# Designing an antibody Fv against a Curtobacterium DUF2188 protein

The target is a DUF2188 domain-containing protein from Curtobacterium.

Target sequence: MTDQHGITWQQDSETTWTARADDAVVATVTLGRQYELLSADDAVRGSHSSFGSAQAQFEAHRQWAESVQPD

Starting Fv, with each chain numbered sequentially: VH: EVQLVQSGAEVKKPGESLKISCKGSGYTFTDYGIGWVRQMPGKGLEWMGDILLEALYPTYSEKFKVQVTISADKSISTAYLQWSSLKASDTAMYYCARFVTGDGDEDLIVLDYWGQGTLVTVSS VL: DIVMTQTPLSLSVTPGQPASISCRSSQSLDSSSGDTNLHWYLQKPGQSPQLLIYKVSNRFSGVPDRFSGSGSGTDFTLKISRVEAEDVGVYYCSQSNKEPDTFGQGTKVEIK

Predicted starting complex, target first:
């Protein structure tokens, strides 16, 4: 998987994907009737028609969160 | 304009196989799914299952999952509903419809545009 | 399975008069996302179903504003402010909050 700002995406099964920062899971995508994104901290979730759209949602949120630096 | 055109009516005997089709046009086929709905004569609507076209991964109602196969061919914008062995109780109208998903923050599962229906008659 | 119960099952309306159809679910359709996948369809005589209202209150493209939806939890309503001849047919509510998706038994609307 392409590493973008320390994020590595890996397909773990036909229906599951995991995003990792270093060794820590930061998000998952699961495929049922649609692609379901959920971040590990529950701050971001979304339903999508494609994996790429779910991936883009998480990466955009992560870039935003890093730019505002809570505290 | 969004259109879903289904294959024509079928008259079959018990035990025969059947594959009916649903061809989409007027939209980006792989941005959506296709759902299948049964309407038995004089009865209401029953969800059978759906397939998200990007993944080609069908989901089935438990009632139907051993009775039918849902599939699609992206290259010709067509989804299919298939029986390996028809029964008289399969006599019904079968609709396909465009399956709409969420687009990020929104949770949505709905059938927005519908095909004209395929009447399947199974009789001995 | 979530059972969807419509009342009345049949409705005869004088043209220009209002109509109201109730749909009740056997379980709450509230969700953690805040979205409620409760939809209304119309099947005109001899035609395929067509989407009228999605997610409780949103009119689908091309649906006249005399149609409105409301409700929450287990109780939902479709209202037609002034029934026209083209509104005859069978109205179905449906839920897609929890598999399997289920439909109400239908409400037949006729003109007197």
């Amino acid at each position: 998987m392409t590493d973008q700002h320390g994020i590595t995406w890996q397909q773990d099964s036909e229906t599951t994907w995991t995003a990792r920062a270093d060794d820590a899971v930061v998000a998952t995508v699961t495929l049922g009737r649609q692609y379901e994104l959920l971040s590990a901290d529950d701050a971001v979730r979304g339903s999508h028609s494609s994996f790429g759209s779910a991936q883009a949602q998480f990466e955009a949120h992560r870039q935003w969160a890093e730019s505002v630096q809570p505290d | 304009e969004v259109q879903l055109v289904q294959s024509g009516a079928e008259v079959k005997k018990p035990g025969e196989s059947l594959k009916i089709s649903c061809k989409g046009s007027g939209y980006t086929f792989t941005d959506y799914g296709i759902g299948w709905v049964r309407q038995m004569p004089g009865k209401g609507l029953e969800w059978m299952g759906d397939i998200l076209l990007e993944a080609l991964y069908p989901t089935y109602s438990e009632k139907f999952k051993v009775q039918v196969t849902i599939s699609a061919d992206k290259s010709i914008s067509t989804a299919y509903l298939q029986w390996s062995s028809l029964k008289a109780s399969d006599t019904a109208m079968y609709y396909c419809a465009r399956f709409v998903t969420g687009d990020g923050d929104e949770d949505l599962i709905v059938l927005d545009y519908w095909g004209q229906g395929t009447l399947v008659t199974v009789s001995s | 399975d979530i059972v969807m119960t419509q009342t009345p099952l049949s409705l005869s309306v004088t043209p220009g008069q209002p109509a109201s159809i109730s749909c009740r679910s056997s379980q709450s359709l509230d969700s953690s996302s805040g979205d409620t996948n409760l939809h209304w369809y119309l099947q005109k005589p001899g035609q395929s179903p067509q989407l009228l209202i999605y997610k409780v209150s949103n009119r689908f493209s091309g649906v006249p504003d005399r149609f409105s939806g409301s409700g929450s939890g287990t109780d939902f309503t479709l209202k037609i402010s002034r029934v026209e001849a083209e509104d005859v047919g069978v109205y179905y509510c449906s839920q897609s909050n929890k598999e399997p998706d289920t439909f109400g038994q239908g409400t037949k609307v006729e003109i007197k």

All structures and binding effects described here are predicted by computation, and none has been measured.

## 1. Heavy-chain p.Ile109Leu and light-chain p.Glu99Tyr

Heavy-chain Ile109, in CDR-H3, and light-chain Glu99, in CDR-L3, both rest against target Arg33. With leucine and tyrosine in their places, predicted binding is essentially unchanged, so the starting design remains the baseline.

Leu109 leans on target Gln34 instead, and Tyr99 finds no lasting partner. Heavy-chain Tyr57 picks up target Gly32, while heavy-chain Asp107 hydrogen-bonds to Gln34. These gains may simply offset the lost packing around Arg33.

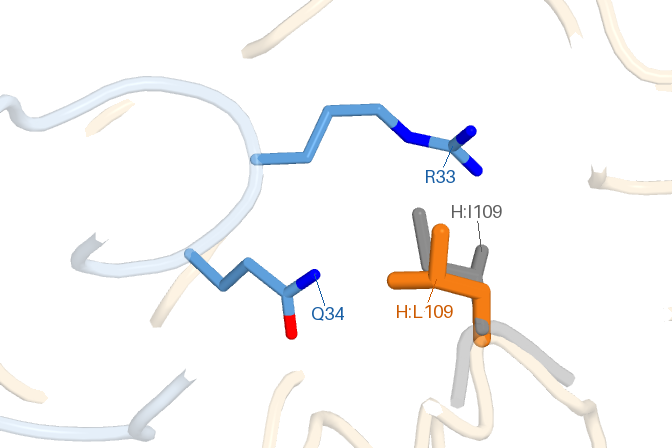
Heavy-chain p.Ile109Leu, with the old side chain in gray, the new one in orange, and target Arg33 and Gln34 in blue. The close-ups each come from a single predicted structure, whose polar contacts are dashed; the description keeps to bonds found in a majority of the models.

## 2. Heavy-chain p.Asp103Glu

Asp103 in CDR-H3 pairs its backbone with that of target Ser47. Lengthening it to glutamate leaves predicted binding about the same, and the mutation is not kept.

Glu103 hydrogen-bonds to target Ser53 in place of the Ser47 pairing. Heavy-chain Leu52 and Ile109 also gain contact with target Arg33 and Gln34, respectively. The exchange appears to be roughly even.

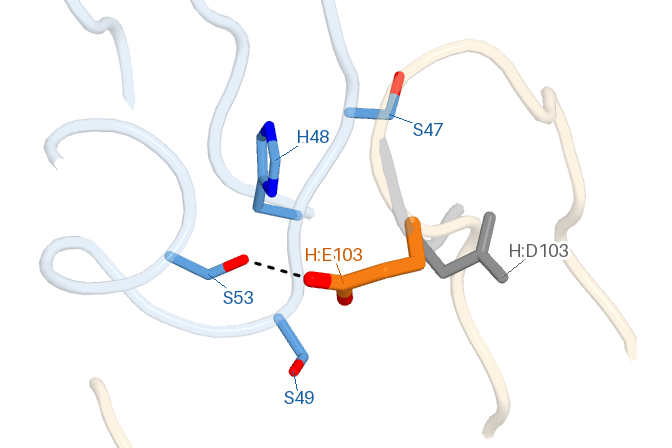
Heavy-chain p.Asp103Glu beside target Ser47, His48, Ser49 and Ser53.

## 3. Heavy-chain p.Asp105Phe and p.Ile109Leu

Both positions lie in CDR-H3, where Asp105 only grazes target Arg45 and Ile109 sits against target Arg33. Predicted binding is improved, and the pair enters the baseline.

Phe105 has no consistent target contact. As in variant 1, Leu109 moves to target Gln34, heavy-chain Asp107 bonds to that glutamine, and heavy-chain Tyr57 meets target Gly32. Those contacts alone therefore do not explain the gain. Removing a charge from this acidic loop might help, but neither mutation is tested by itself.

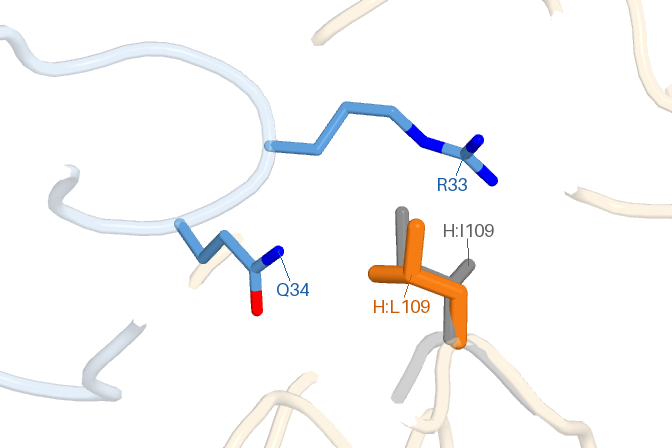
Heavy-chain p.Ile109Leu with target Arg33 and Gln34.

## 4. Heavy-chain p.Leu109Phe

The newly installed Leu109 lies against target Gln34. When it becomes phenylalanine, predicted binding is greatly reduced, and leucine stays.

The ring touches both Arg33 and Gln34 of the target, yet wider contact need not mean a better fit. A rigid aromatic group is probably too bulky for this space.

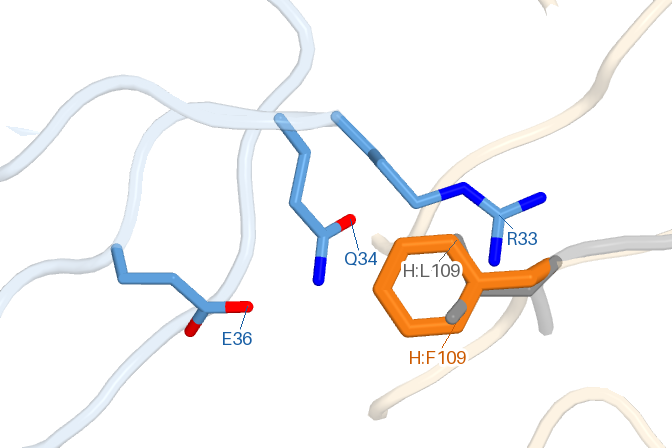
Heavy-chain p.Leu109Phe near target Arg33, Gln34 and Glu36.

## 5. Heavy-chain p.Gly102Leu

Gly102 in CDR-H3 uses its backbone to hydrogen-bond with target Gln34. Leucine here reduces predicted binding, so the baseline keeps glycine.

Leu102 presses against target Gln34, Ser47 and His48, but the hydrogen bond disappears. Heavy-chain Asp103 also loses its pairing with Ser47, and heavy-chain Leu52 leaves target Ser49. Making room for a side chain seems to pull the loop out of alignment with the target strand.

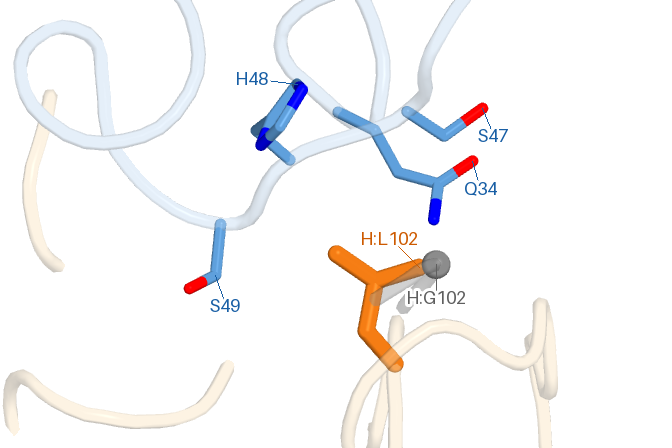
Heavy-chain p.Gly102Leu among target Gln34, Ser47, His48 and Ser49.

## 6. Heavy-chain p.Leu109Ile and light-chain p.Glu99Lys

Heavy-chain Leu109, which contacts target Gln34, returns to isoleucine, while light-chain Glu99, which contacts target Arg33, reverses its charge. Predicted binding is sharply reduced, and both mutations are dropped.

The variant cannot be placed reliably on the target, so there are no new contacts to interpret. Lysine might repel Arg33, or the beta-branched isoleucine might suit this loop less well, but the two effects cannot be separated.

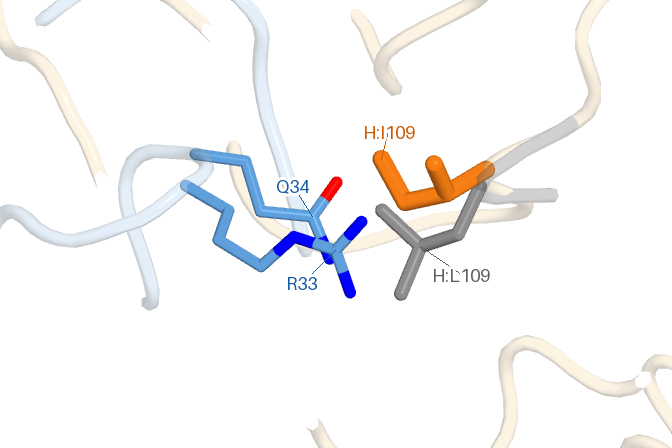
Heavy-chain p.Leu109Ile, laid onto the baseline's pose, with target Arg33 and Gln34.

## 7. Heavy-chain p.Phe99Met

Phe99, at the start of CDR-H3, lies against target Arg33. With methionine, predicted binding is improved, and this variant becomes the baseline.

Met99 itself only brushes Arg33, and light-chain Glu99 stops packing there too. However, heavy-chain Leu109 now reaches Arg33, and the backbone of heavy-chain Leu108 hydrogen-bonds to target Gln34. A slimmer, more flexible side chain likely lets its neighbors settle around the target loop.

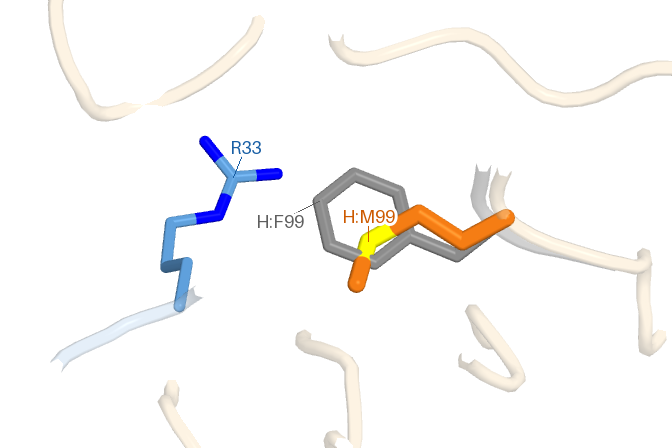
Heavy-chain p.Phe99Met next to target Arg33.

## 8. Light-chain p.Ser32Arg

Ser32 in CDR-L1 makes only glancing contact with target Arg45. An arginine here leaves predicted binding effectively unchanged and is not adopted.

The mutation brings two positive charges close together. Elsewhere, heavy-chain Thr101 gains contact with target Ser49, and heavy-chain Leu108 loses its bond to target Gln34. Water may screen the repulsion at this loosely engaged position.

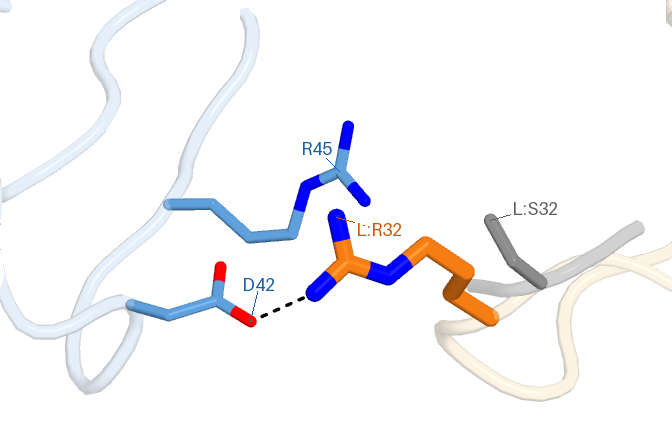
Light-chain p.Ser32Arg with target Asp42 and Arg45.

## 9. Heavy-chain p.Asp103Ile and p.Gly104Ile

Both CDR-H3 residues pair with the backbone of target Ser47, and the Gly104 backbone also bonds to target Gln57. Two isoleucines strongly reduce predicted binding, leaving the baseline as it is.

Ile103 hardly reaches Ser47, and Ile104 merely rests on Gln57. Light-chain Glu99 regains its contact with target Arg33, but the Ser47 pairing is gone. Adjacent branched side chains probably keep the loop from lying along the strand, though either could be mainly responsible.

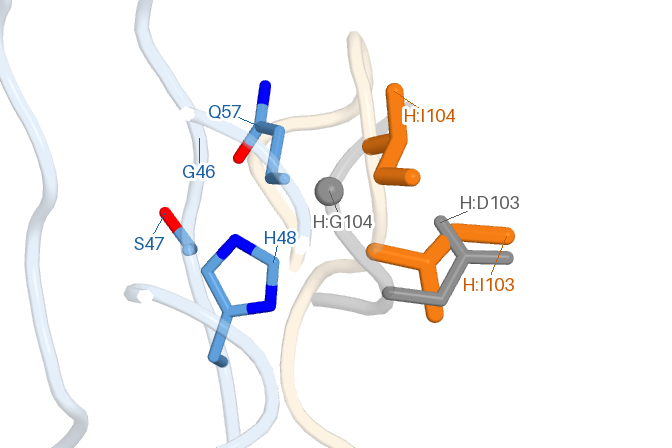
Heavy-chain p.Asp103Ile and p.Gly104Ile with target Gly46, Ser47, His48 and Gln57.

## 10. Heavy-chain p.Asp103Glu and light-chain p.Pro100Ser

Heavy-chain Asp103 pairs with target Ser47, whereas light-chain Pro100, in CDR-L3, has no stable target contact. Together the mutations improve predicted binding, and both are carried forward.

Glu103 preserves the pairing, and the backbones of light-chain Ser100 and Asn97 now hydrogen-bond to target Arg33. Heavy-chain Thr101 gains target Ser49, while heavy-chain Leu52 leaves Arg33 and heavy-chain Gly104 loses its bond to target Gln57. Removing proline may free CDR-L3 to turn toward the arginine. The neutral result for Glu103 in variant 2 supports that reading, although it comes from a different baseline.

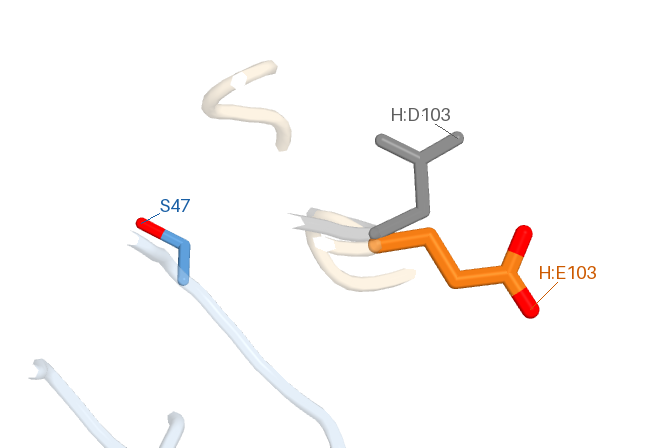
Heavy-chain p.Asp103Glu alongside target Ser47.

## 11. Heavy-chain p.Leu109His

Leu109 now spans target Arg33 and Gln34. Predicted binding is greatly reduced with histidine, which is discarded.

His109 touches and hydrogen-bonds to Arg33 but gives up Gln34. Heavy-chain Thr101, Gly102 and Glu103 lose their respective links to target Ser49, Gln34 and Ser47. New contacts, from Glu103 to target Ser53 and from light-chain Lys98 to target Glu36 and Ser47, evidently do not compensate. The polar ring appears to displace CDR-H3.

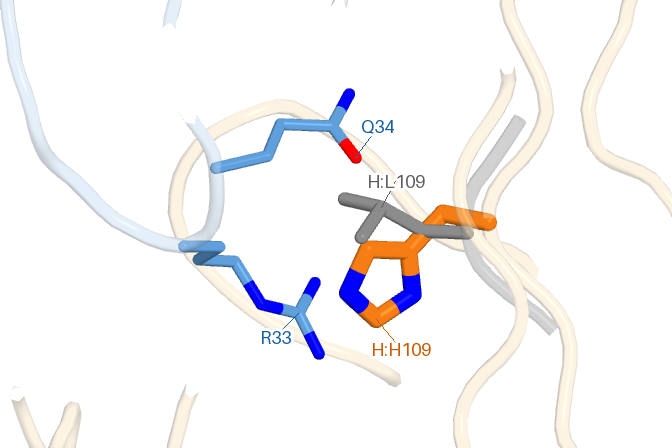
Heavy-chain p.Leu109His beside target Arg33 and Gln34.

## 12. Heavy-chain p.Gly104Tyr and p.Leu109Gly

Gly104, paired with target Ser47, acquires a ring, while Leu109 loses the side chain that covers target Arg33 and Gln34. The combination reduces predicted binding by a wide margin, and the baseline stands.

Tyr104 keeps the pairing and adds contact with target His48 and Gln57, and heavy-chain Gly102 and Glu103 gain hydrogen bonds. But Gly109 scarcely meets Arg33, heavy-chain Trp47 leaves it, and heavy-chain Asp31 and Leu52 let go of target Ser49. A cavity at position 109 is a plausible cause, though the tyrosine may contribute.

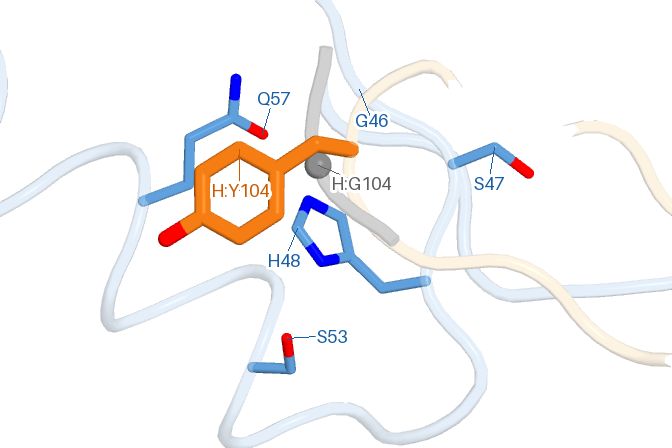
Heavy-chain p.Gly104Tyr with target Gly46, Ser47, His48, Ser53 and Gln57.

## 13. Heavy-chain p.Asp31Tyr and light-chain p.Glu99Leu

Heavy-chain Asp31, in CDR-H1, bonds through its backbone to target Ser49, and light-chain Glu99 just skims target Arg33. Predicted binding is about unchanged, so neither mutation is retained.

Tyr31 makes the same backbone bond, and Leu99 remains at the fringe of Arg33. Neither contact seems to depend much on the side chain.

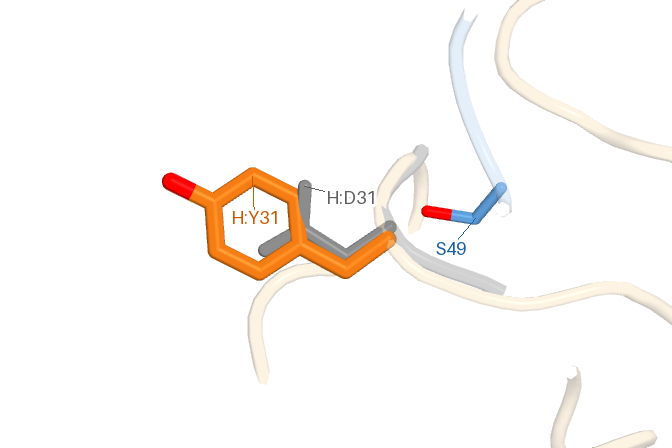
Heavy-chain p.Asp31Tyr near target Ser49.

## 14. Heavy-chain p.Glu106Asp and light-chain p.Asp101Lys

Heavy-chain Glu106, in CDR-H3, lightly touches target Arg45 and Ser47. Light-chain Asp101, in CDR-L3, forms a salt bridge with target Arg33. After both substitutions, predicted binding is severely reduced, and the variant is set aside.

No dependable bound structure emerges. Replacing the arginine's acidic partner with a positive charge is the likelier cause on chemical grounds, but that mutation is not tested alone.

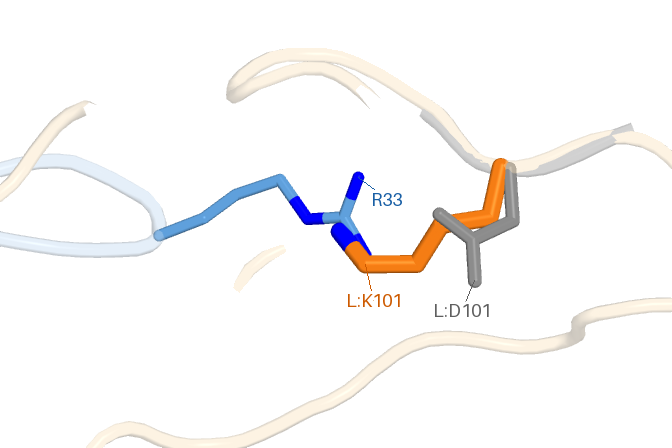
Light-chain p.Asp101Lys, laid onto the baseline's pose, with target Arg33.

## 15. Heavy-chain p.Asp107Lys and light-chain p.Asp101Gln

Heavy-chain Asp107, in CDR-H3, hydrogen-bonds to target Gln34 and Ser47 while sitting near the like-charged target Glu36. Light-chain Asp101 pairs its charge with target Arg33. This variant shows greatly reduced predicted binding, and both aspartates stay.

Lys107 offers Glu36 an opposite charge but hardly reaches it, and the aspartate's hydrogen bonds vanish. Gln101 holds Arg33 by a hydrogen bond without the salt bridge, joined by new contacts from light-chain Ser96 and heavy-chain Met99. Heavy-chain Asp31, Glu54 and Leu108 lose interactions as well. Each mutation plausibly weakens the polar network.

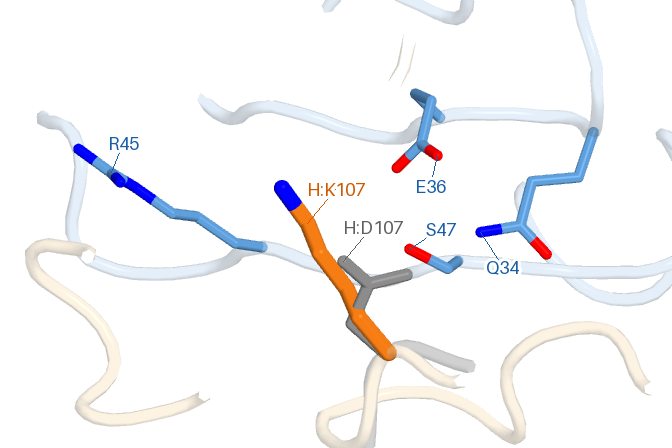
Heavy-chain p.Asp107Lys among target Gln34, Glu36, Arg45 and Ser47.

## 16. Light-chain p.Ser100Arg

Ser100 hydrogen-bonds to target Arg33 through its backbone. Predicted binding is practically unchanged with arginine, and the baseline keeps serine.

Arg100 makes the same bond. That such a different residue serves about equally well suggests that the backbone is what matters here.

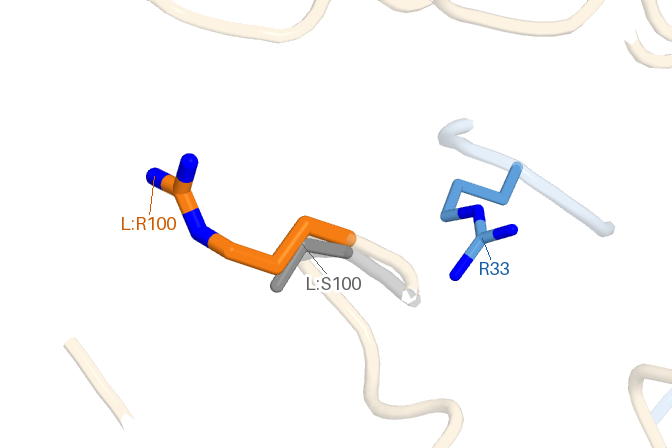
Light-chain p.Ser100Arg next to target Arg33.

## 17. Light-chain p.Glu99Lys

Glu99 has only marginal contact with target Arg33. Reversing its charge leaves predicted binding roughly unchanged, and glutamate remains.

Lys99 is just as peripheral. This casts suspicion on heavy-chain Ile109 in variant 6, but Glu99 is more closely engaged with Arg33 in that earlier baseline, so lysine could be more costly there.

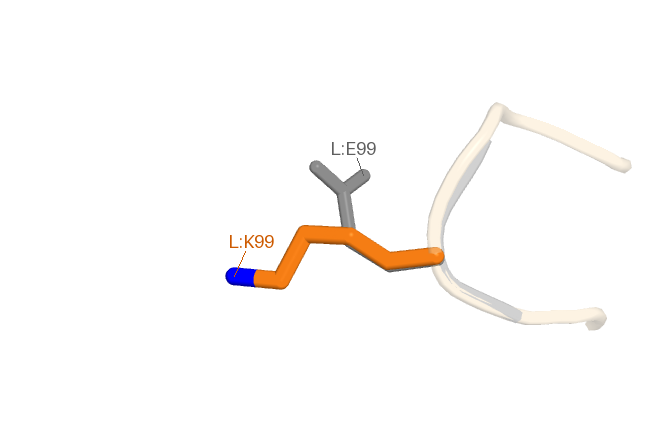
Light-chain p.Glu99Lys, with no target residue near enough to be drawn.

## 18. Heavy-chain p.Gly102Ala

Gly102, whose backbone bonds to target Gln34, gains a single methyl group. Predicted binding is reduced, and glycine is retained.

Ala102 rests against target Ser47 and loses the Gln34 bond. Heavy-chain Phe105 takes over the Ser47 backbone pairing from Glu103 and Gly104 and touches target His48 and Gln57, while heavy-chain Asp107 loses its Ser47 bond. The loop seems to slip along the strand. Together with variant 5, this suggests there is little room for any side chain.

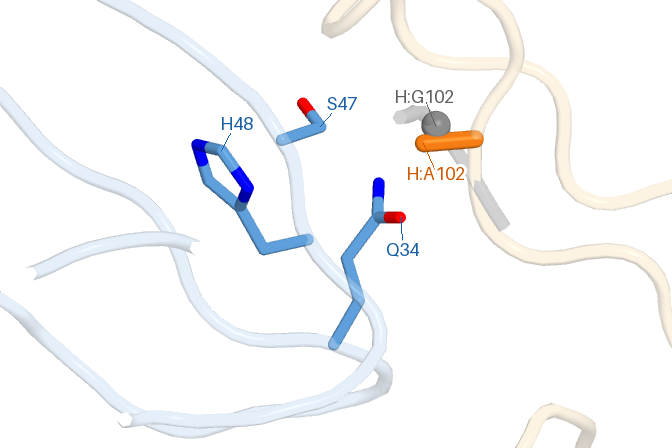
Heavy-chain p.Gly102Ala with target Gln34, Ser47 and His48.

## The final design and what the target wants

The best design overall is variant 10, whose predicted binding is greatly improved over the start and whose interface is modelled with confidence. It carries heavy-chain p.Phe99Met, p.Asp103Glu, p.Asp105Phe and p.Ile109Leu, plus light-chain p.Pro100Ser.

Final Fv: VH: EVQLVQSGAEVKKPGESLKISCKGSGYTFTDYGIGWVRQMPGKGLEWMGDILLEALYPTYSEKFKVQVTISADKSISTAYLQWSSLKASDTAMYYCARMVTGEGFEDLLVLDYWGQGTLVTVSS VL: DIVMTQTPLSLSVTPGQPASISCRSSQSLDSSSGDTNLHWYLQKPGQSPQLLIYKVSNRFSGVPDRFSGSGSGTDFTLKISRVEAEDVGVYYCSQSNKESDTFGQGTKVEIK

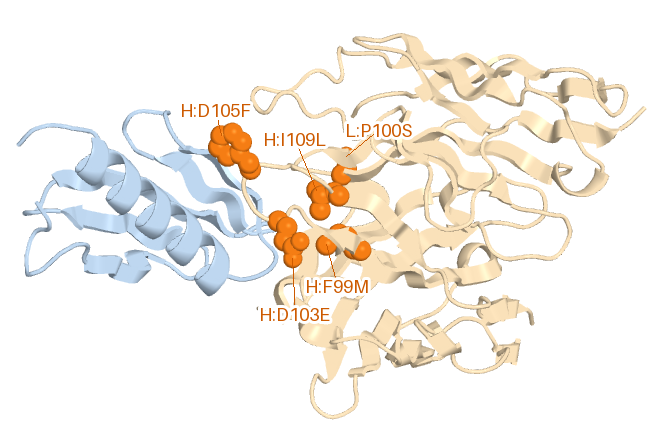
The final complex, with the target in pale blue, the binder in pale orange, and side chains that differ from the start as orange spheres.

The predictions favor a binder that encloses target Arg33. Heavy-chain Asp50 and light-chain Asp101 supply salt bridges, the backbones of light-chain Asn97 and Ser100 add hydrogen bonds, and heavy-chain Trp47, Thr59 and Leu109 provide packing. Leucine is preferred at heavy-chain 109, and flexible methionine outperforms phenylalanine at heavy-chain 99. Either serine or arginine can replace proline at light-chain 100.

They also favor a CDR-H3 that follows the target strand at Ser47 while holding target Gln34. That means glycine at heavy-chain 102, backbone pairing at 103 and 104, and probably a hydrogen-bonding aspartate at 107. Heavy-chain Leu52, Glu54, Ala55 and Tyr57 cover the surface around target Leu31 and Tyr35, although no variant tests them.

Heavy-chain 31 and light-chain 32 and 99 appear tolerant where they offer only backbone or glancing contact. The predictions argue against rings at heavy-chain 109 and side chains at heavy-chain 102. With less certainty, because the evidence comes from paired mutations, they also disfavor glycine at heavy-chain 109, adjacent isoleucines at 103 and 104, and loss of the negative charge at light-chain 101.